# Tuning a nanobody against a bacterial DUF488 protein

The surface this nanobody covers on its target, a bacterial DUF488 family protein, is mostly helical. Alanines and leucines form a low, nonpolar patch, with charged side chains around the rim.

Target sequence: MPESRIGLKRIYEPPDPSDGRRVLVDRLWPRGMTKAEAAVDEWAKDLAPSADLRRRYHGRPEDWEAFRALYRAELAGREGELDRLAALTREGPVTLLFASKNEARNNATVLKAVLEERLRGRGPAGA

Starting nanobody: QVQLQESGGGLVQPGGSLRLSCAASGTTISKNLMGWYRQAPGKERELVASIFSNGSIFYAESVEGRFTISRDNVKNTLYLQMNSLKPEDTAMYYCRDNTKYSWGQGTQVTVSS

Folding the sequences together gives this model.
Amino acid sequence: MPESRIGLKRIYEPPDPSDGRRVLVDRLWPRGMTKAEAAVDEWAKDLAPSADLRRRYHGRPEDWEAFRALYRAELAGREGELDRLAALTREGPVTLLFASKNEARNNATVLKAVLEERLRGRGPAGA
Amino acid sequence: QVQLQESGGGLVQPGGSLRLSCAASGTTISKNLMGWYRQAPGKERELVASIFSNGSIFYAESVEGRFTISRDNVKNTLYLQMNSLKPEDTAMYYCRDNTKYSWGQGTQVTVSS
């Protein structure tokens, strides 16, 4: 599986040139950071989980699979934005930035999987 | 192959009601995550309501209390009952099987006085 082009990184970790294009995928701007400090190239707010979904699912482990399924369902409607972001990954490295302390189970991990599915041409969330 | 056919759209006055149907073939909707989406002009499709195989339901806040998603497993048909309709609900409405990654063709709902 070719995953070298899409990275994941907590936004509170130092920026590095190897990050390539740095894309924030949280709905809320990270507390305590300016745009200059975060070095975010793009705030992809429209690809973040909706406010409704975020309020209902506050990272509780028992809700993870429901959150993941509904977030993928939300992404299915965002085909234009997904295609744009997927095209960026063909131009060079892209790093998805997130604030969550749970690095294994968060919105950025779900979005990465959806983008990888679209790049492979397998049943992407948006068709 | 999965086919989803929406129906029940139309022109209705504010405060009115409509019931959308999505007849499915090539899939068993009771086993899948099913959703209703809407797309207003100039916008991407937004998830409005979902029903999981176990019957758990999610609604967008903008429709909660007014819309009801349901299904008939014998007819293999998904429904969206839309009450207290507002002009903001005007959109093309789509059914999606989120397990099989299949969209319907859409049905237009127009709420206008």

Numbering runs sequentially along each chain and follows no antibody scheme. The structures and binding changes for every variant are computed, not measured.

The binder's CDRs lie against target Ala66, Ala69, Leu70, Ala73 and Ala76 and reach across to Asp52, Leu53 and Arg56. Its framework also meets the target, notably from Gly77 to Glu81. Every swap is in the binder, and each variant is built on and compared with the template, meaning the best design so far.

## 1. Ile57 and Asn98

The swaps are isoleucine 57 to threonine in CDR2 and asparagine 98 to glutamate in CDR3. Ile57 only grazes target Arg56, while Asn98 rests on target Ala73.

The binder bearing these swaps is predicted to engage the target far less tightly than the template does. No reliable pose emerges. A charge beside a nonpolar alanine may be costly, but either swap could be responsible.

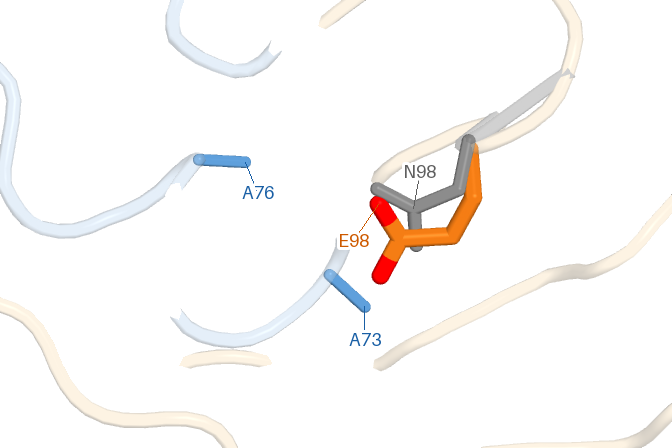
Asparagine 98 to glutamate, overlaid on the template's pose near target Ala73 and Ala76, with the old side chain gray, the new one orange and the target blue. In every panel, a dashed line is a polar contact in that particular model; only those that persist from model to model count as bonds in the text.

## 2. Leu33 and Arg96

This variant changes leucine 33 to valine in CDR1 and arginine 96 to phenylalanine in CDR3. The old residues sit against target Ala69 and Ala76, respectively.

The sequence containing them is expected to bind much more loosely, and its placement is uncertain. Valine may be too short to reach, and a rigid ring may fit poorly where arginine's flexible chain lay.

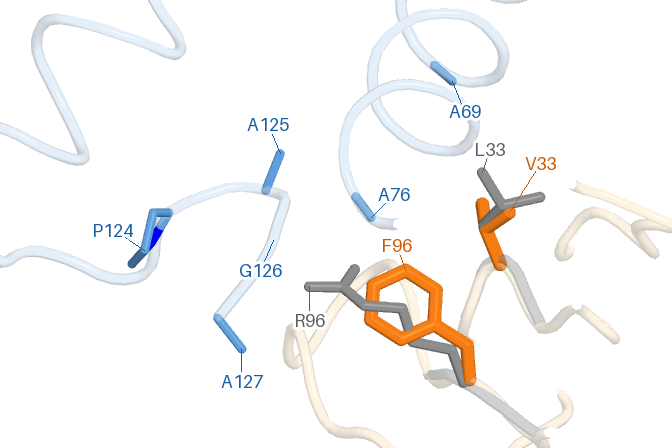
Leucine 33 to valine and arginine 96 to phenylalanine, overlaid on the template's pose near target Ala69 and Ala76.

## 3. Leu33 and Phe58

Here we have leucine 33 to isoleucine and phenylalanine 58 to tyrosine. Leu33 contacts target Ala69, and Phe58, in CDR2, nestles among target Asp52, Leu53, Arg56 and Leu70.

The calculations indicate that the pair disfavors complex formation. Ile33 hardly reaches Ala69. Tyr58 keeps Asp52 and Leu70 and hydrogen-bonds to target Glu74, but loses Leu53 and Arg56. Binder Asn98 also leaves target Ala73. The new hydrogen bond apparently cannot offset the thinner packing.

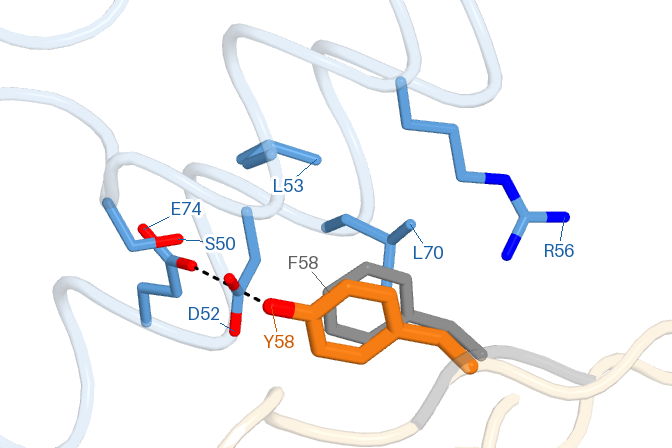
Phenylalanine 58 to tyrosine with target Asp52, Leu53, Arg56, Leu70 and Glu74.

## 4. Lys31 and Thr99

The swaps are lysine 31 to serine in CDR1 and threonine 99 to asparagine in CDR3. Neither old residue has a consistent target contact.

If the binder acquires both, the complex is predicted to be more stable, and this variant becomes the template. The new residues make no lasting contact either, so the contacts do not explain the gain. An effect on loop shape is possible.

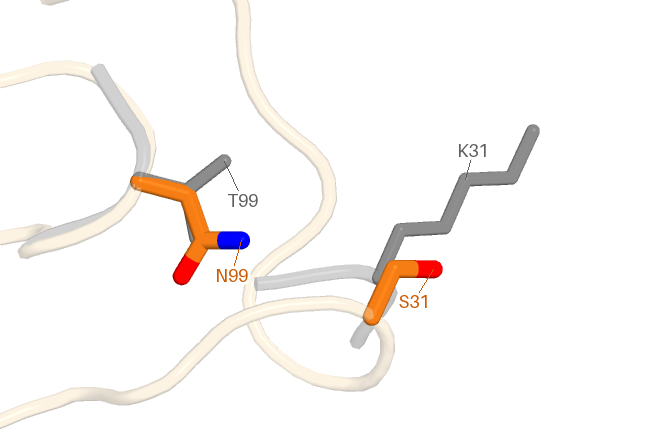
Lysine 31 to serine and threonine 99 to asparagine, with no target residue close enough to draw.

## 5. Phe52 and Phe58

This variant changes phenylalanine 52 to asparagine and phenylalanine 58 to glycine, both in CDR2. Phe52 covers target Ala66, Ala69 and Leu70, and Phe58 covers target Asp52, Leu53, Arg56 and Leu70.

The resulting binder is predicted to hold the target far less tightly than the template does. Asn52 merely brushes Ala69, and Gly58 brushes Arg56. Binder Glu44 and Arg45 lose their backbone-directed hydrogen bonds to target Glu79 and Gly77, respectively. Binder Leu33 picks up target Ala73 and binder Glu64 pairs with Arg56, but this seems a poor trade for the surface the rings buried.

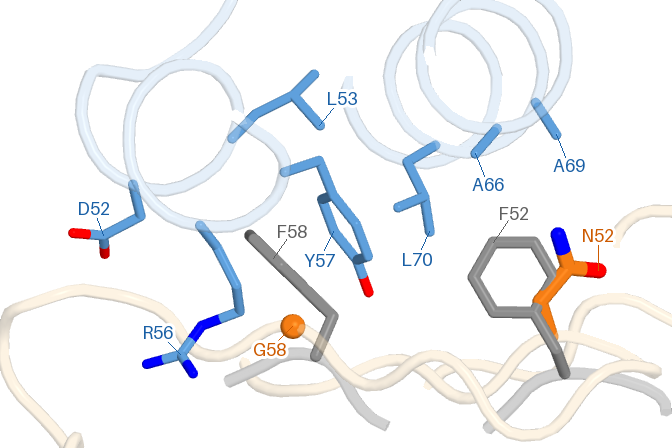
Phenylalanine 52 to asparagine and phenylalanine 58 to glycine with target Leu53, Arg56, Ala66, Ala69 and Leu70.

## 6. Ile57 and Phe58

The swaps are isoleucine 57 to alanine and phenylalanine 58 to tyrosine. In this template, Ile57's backbone hydrogen-bonds to target Arg56, and Phe58 fills its usual site by target Leu53 and Leu70.

The sequence is expected to bind with about unchanged tightness, so the template stays. Tyr58 packs against Leu53, Arg56 and Leu70 and hydrogen-bonds to Leu53's backbone. Ala57 only skims Arg56, and binder Phe52 loses target Ala69. Keeping most of the ring's packing may be why tyrosine is tolerated here.

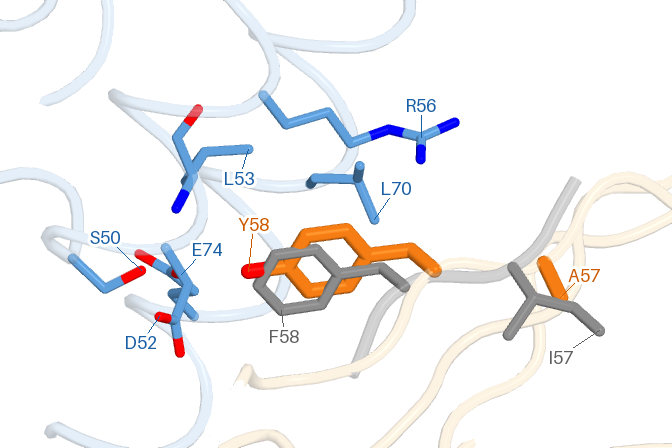
Isoleucine 57 to alanine and phenylalanine 58 to tyrosine with target Leu53, Arg56 and Leu70.

## 7. Phe58 and Arg96

Here the swaps are phenylalanine 58 to tryptophan and arginine 96 to isoleucine. Phe58 lies between target Leu53 and Leu70, and Arg96 lies on target Ala76.

The calculations indicate that these swaps strongly disfavor complex formation, leaving no dependable pose. Tryptophan may be too large for the site, or branched isoleucine may be a poor substitute for arginine.

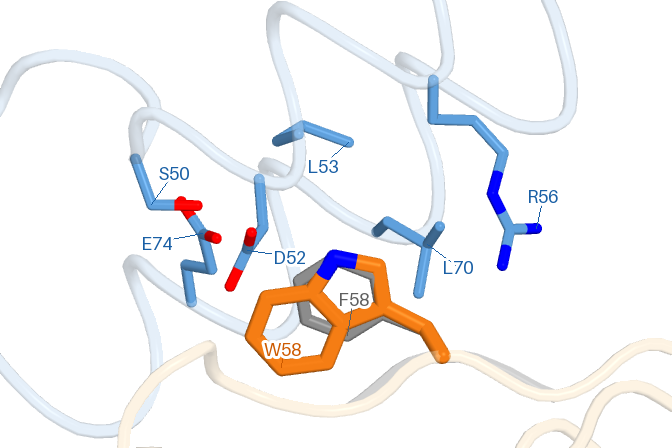
Phenylalanine 58 to tryptophan, overlaid on the template's pose near target Leu53, Arg56 and Leu70.

## 8. Leu33 and Asn98

This variant changes leucine 33 to methionine and asparagine 98 to serine. The old residues touch target Ala69 and Ala73, respectively.

With both swaps, the complex is predicted to be much less stable. Met33 keeps Ala69 and adds target Leu70, but Ser98 has no regular contact. Binder Glu44 also loses its hydrogen bonds to the target backbone from Glu79 to Glu81. Serine may be too short, though methionine could also be shifting the fit.

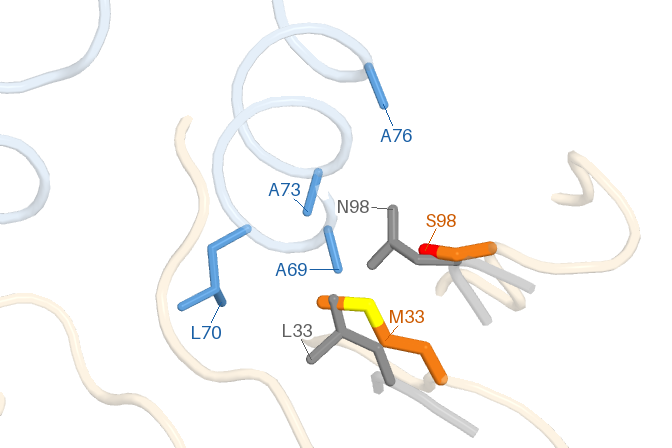
Leucine 33 to methionine and asparagine 98 to serine with target Ala69, Leu70 and Ala73.

## 9. Tyr59 and Tyr101

The swaps are tyrosine 59 to aspartate in CDR2 and tyrosine 101 to lysine in CDR3. Tyr59 has no persistent target contact, and Tyr101 lightly touches target Arg72 and Glu117.

The binder bearing them is predicted to engage the target more tightly, and it becomes the template. Lys101 forms a salt bridge with Glu117, although it also sits near the like-charged Arg72. Asp59 makes no steady contact, and binder Phe52 loses target Ala69. The salt bridge is a plausible reason, but its effect cannot be separated from that of Asp59.

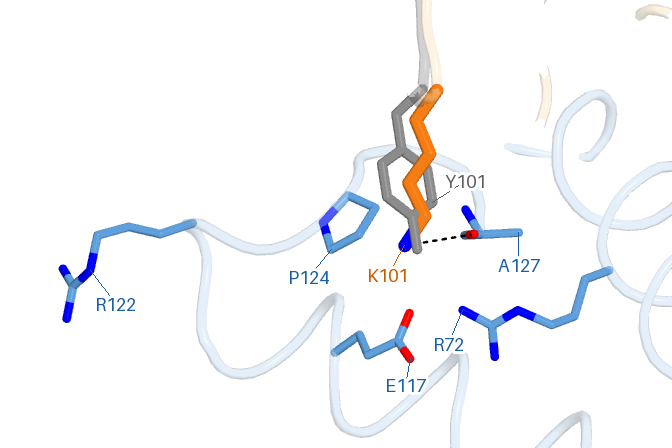
Tyrosine 101 to lysine with target Arg72 and Glu117.

## 10. Ile57 and Phe58

Here we have isoleucine 57 to serine and phenylalanine 58 to aspartate. Ile57 grazes target Arg56, while Phe58 packs against it and target Asp52, Leu53 and Leu70.

The sequence is expected to bind far more loosely, and the modelled pose changes. Asp58 now forms a salt bridge with target Lys35 and touches Trp43, while Ser57's backbone hydrogen-bonds to target Lys45. The original site probably suits a carboxylate poorly, given its leucines and acidic Asp52.

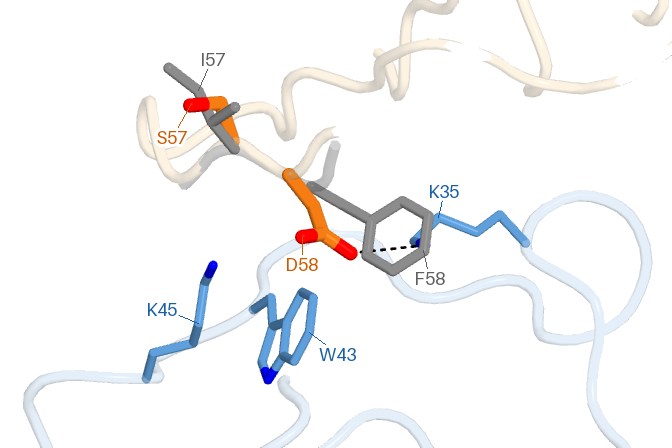
Isoleucine 57 to serine and phenylalanine 58 to aspartate near target Lys35, Trp43 and Lys45, with the template overlaid on the variant.

## 11. Ile57 and Lys101

This variant changes isoleucine 57 to aspartate and lysine 101 to tryptophan. Ile57 is in slight contact with target Arg56, and Lys101 pairs with target Glu117.

The calculations indicate that the pair strongly disfavors complex formation, with no trustworthy pose. Tryptophan cannot form the salt bridge and adds bulk, while Asp57 puts another negative charge beside binder Asp59. Either could matter.

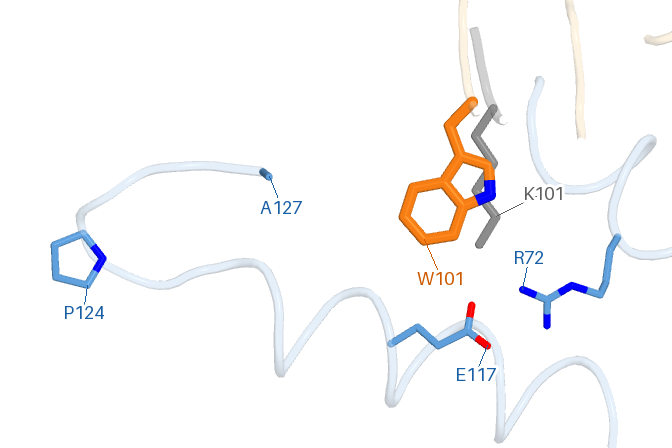
Lysine 101 to tryptophan with target Arg72 and Glu117.

## 12. Phe58 and Asn98

The swaps are phenylalanine 58 to asparagine and asparagine 98 to histidine. Phe58 sits against target Leu53 and Leu70, and Asn98 against target Ala73.

If the binder acquires both, the complex is predicted to be far less stable. Its arrangement is unresolved. A small amide likely covers the leucines poorly, and histidine may crowd Ala73.

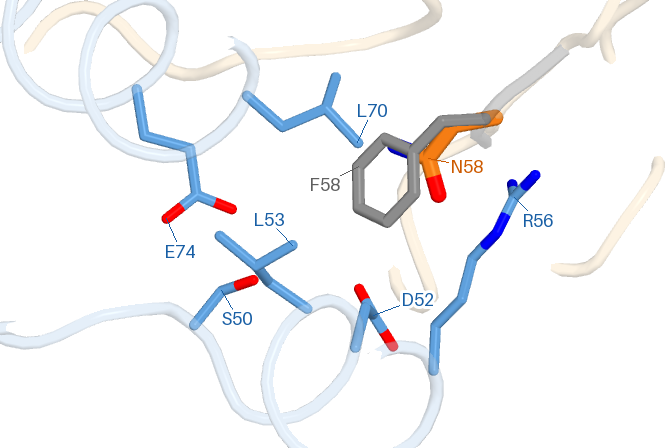
Phenylalanine 58 to asparagine, overlaid on the template's pose near target Leu53, Arg56 and Leu70.

## 13. Leu33 and Phe58

Here the swaps are leucine 33 to methionine and phenylalanine 58 to valine. Leu33 meets target Ala69, and Phe58 spans target Asp52, Leu53, Arg56 and Leu70.

This binder is predicted to engage the target much less tightly than the template does, and it finds no convincing placement. Both swaps stay nonpolar, so shape probably matters too. Valine lacks the ring's breadth, though methionine also appears in variant 8 and may share the blame.

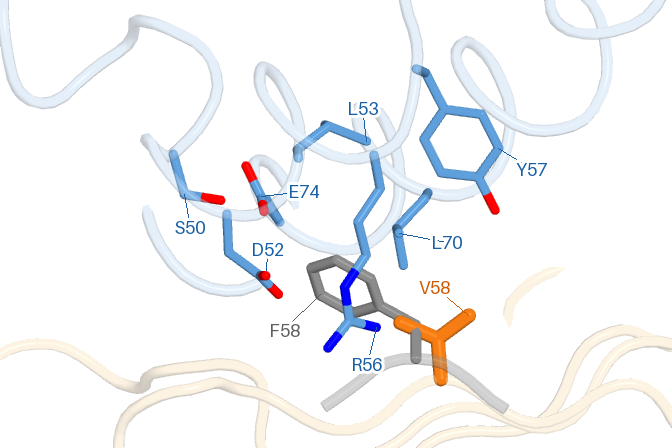
Phenylalanine 58 to valine with target Asp52, Leu53, Arg56 and Leu70.

## 14. Arg96 and Asn98

This variant changes arginine 96 to leucine and asparagine 98 to isoleucine. The old residues rest on target Ala76 and Ala73, respectively.

The sequence is expected to bind far more loosely, without a well-defined pose. Nonpolar residues look like natural partners for alanines, but the polar originals may fit better or help shape CDR3.

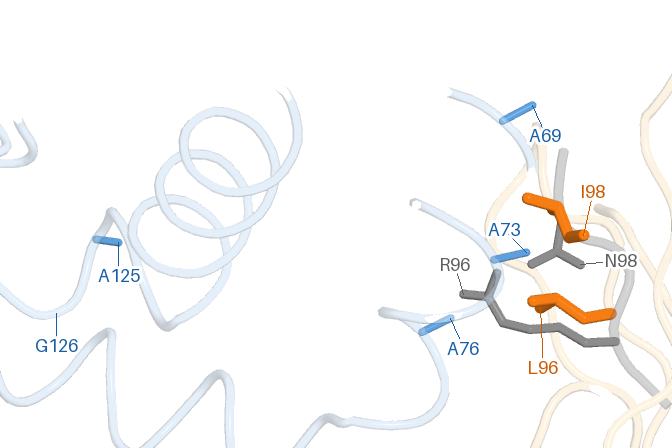
Arginine 96 to leucine and asparagine 98 to isoleucine with target Ala73 and Ala76.

## 15. Leu33 and Lys101

The swaps are leucine 33 to phenylalanine and lysine 101 to serine. Leu33 touches target Ala69, and Lys101 bridges to target Glu117 near Arg72.

The calculations indicate that the pair is roughly neutral toward complex formation, so the template stays. Phe33 spreads over target Ala69, Leu70 and Ala73, and binder Phe52 regains Ala69. Ser101 makes no stable contact. Extra packing may offset the lost salt bridge, or both effects may be small.

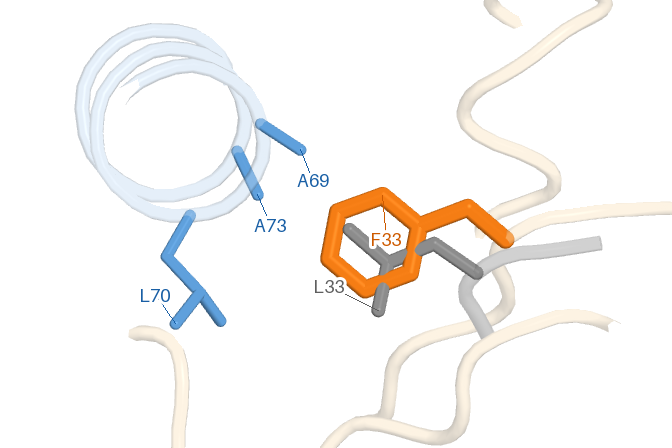
Leucine 33 to phenylalanine with target Ala69, Leu70 and Ala73.

## 16. Asn98 and Lys101

Here we have asparagine 98 to isoleucine and lysine 101 to arginine. Asn98 contacts target Ala73, and Lys101 pairs with target Glu117.

With both swaps, the complex is predicted to be much less stable. Ile98 still touches Ala73, but Arg101 has no lasting partner despite keeping the charge. Binder Leu47 loses target Ala73 and Glu74, and binder Trp103 loses target Gly77. This suggests that the framework sits less snugly.

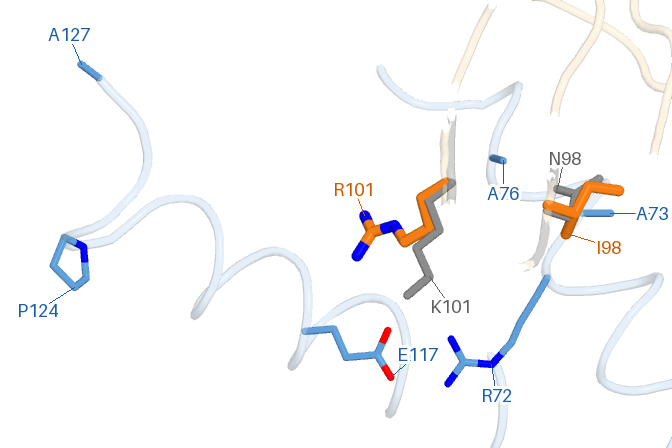
Asparagine 98 to isoleucine and lysine 101 to arginine with target Arg72, Ala73 and Glu117.

## 17. Phe58 and Lys101

This variant changes phenylalanine 58 to tyrosine and lysine 101 to asparagine. Phe58 contacts target Asp52, Leu53, Arg56 and Leu70, and Lys101 reaches target Glu117.

The binder bearing them is predicted to engage the target far less tightly than the template does. Tyr58 retains only Arg56 and Leu70, and Asn101 has no consistent contact. Binder Asn98 and Trp103 lose target Ala73 and Gly77, respectively. Tyr58 and the loss of Lys101 are each tolerated in other variants, so the cost may lie in this combination.

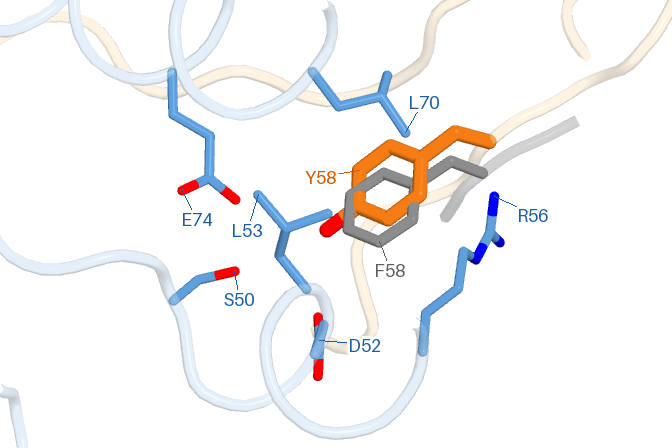
Phenylalanine 58 to tyrosine with target Asp52, Leu53, Arg56 and Leu70.

## 18. Ser50 and Ile57

The swaps are serine 50 to isoleucine and isoleucine 57 to tyrosine, both in CDR2. The old residues only brush target Leu70 and Arg56, respectively.

The sequence is expected to bind more loosely. Ile50 packs against Leu70 and binder Glu61 gains packing on target Asp52, while Tyr57 has no regular contact. However, binder Phe58 loses target Leu53 and binder Trp103 loses target Gly77. The added bulk may displace more useful contacts than it creates.

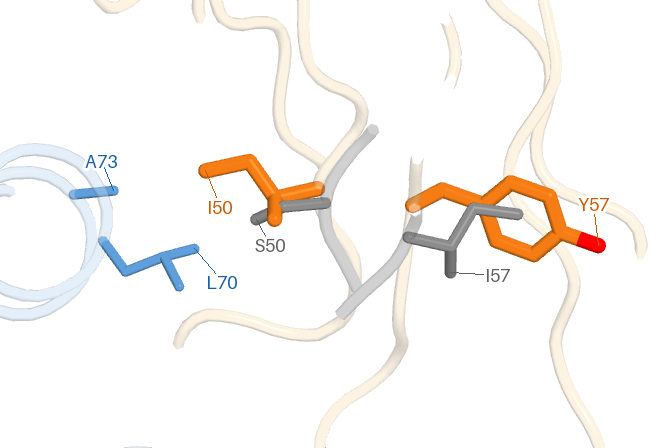
Serine 50 to isoleucine and isoleucine 57 to tyrosine with target Leu70 and Ala73.

## What this target wants from a binder

The best design is variant 9, which carries lysine 31 to serine, tyrosine 59 to aspartate, threonine 99 to asparagine and tyrosine 101 to lysine. It is predicted to bind far better than the starting nanobody, and its interface is modelled with confidence.

Final sequence: QVQLQESGGGLVQPGGSLRLSCAASGTTISSNLMGWYRQAPGKERELVASIFSNGSIFDAESVEGRFTISRDNVKNTLYLQMNSLKPEDTAMYYCRDNNKKSWGQGTQVTVSS

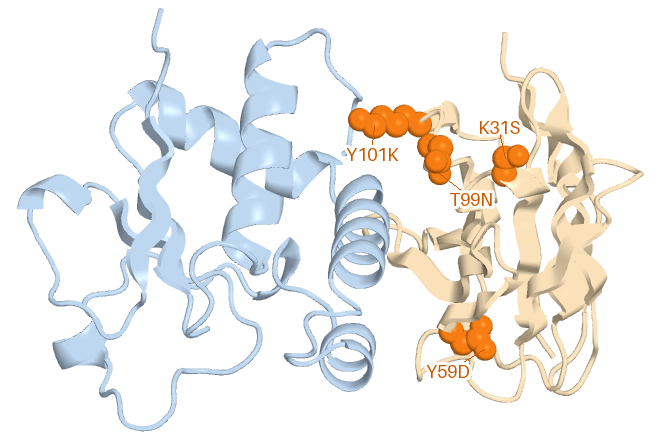
The final complex, with the target pale blue, the binder pale orange and the side chains that differ from the start as orange spheres.

The predictions favor aromatic rings in CDR2, with Phe52 over target Ala66 and Leu70, and Phe58 among target Asp52, Leu53, Arg56 and Leu70. Tyrosine at 58 is tolerated in only one pairing. Binder position 33 appears to suit leucine or phenylalanine over target Ala69. In CDR3, the predictions favor keeping Arg96 on target Ala76 and Asn98 on target Ala73, since every variant that replaces either fares worse.

The framework supplies much of the remaining modelled interface, although no swap tests it. Binder Tyr37 and Leu47 sit on target Ala73, and Trp103 sits on Ala76 and Gly77. Binder Glu44 and Arg45 hydrogen-bond to the target backbone between Gly77 and Glu81, and salt bridges join Arg45 to target Glu79 and Glu61 to target Arg55.

At the edge, the predictions favor lysine at binder position 101, facing target Glu117, along with Ser31, Asp59 and Asn99, whose benefit the contacts leave unexplained. Because all swaps come in pairs, these preferences are inferences. On that basis, the predictions argue against small, charged or oversized residues at binder position 58, valine, isoleucine or methionine at 33, nonpolar replacements at 96 and 98, and added bulk that disturbs the existing packing.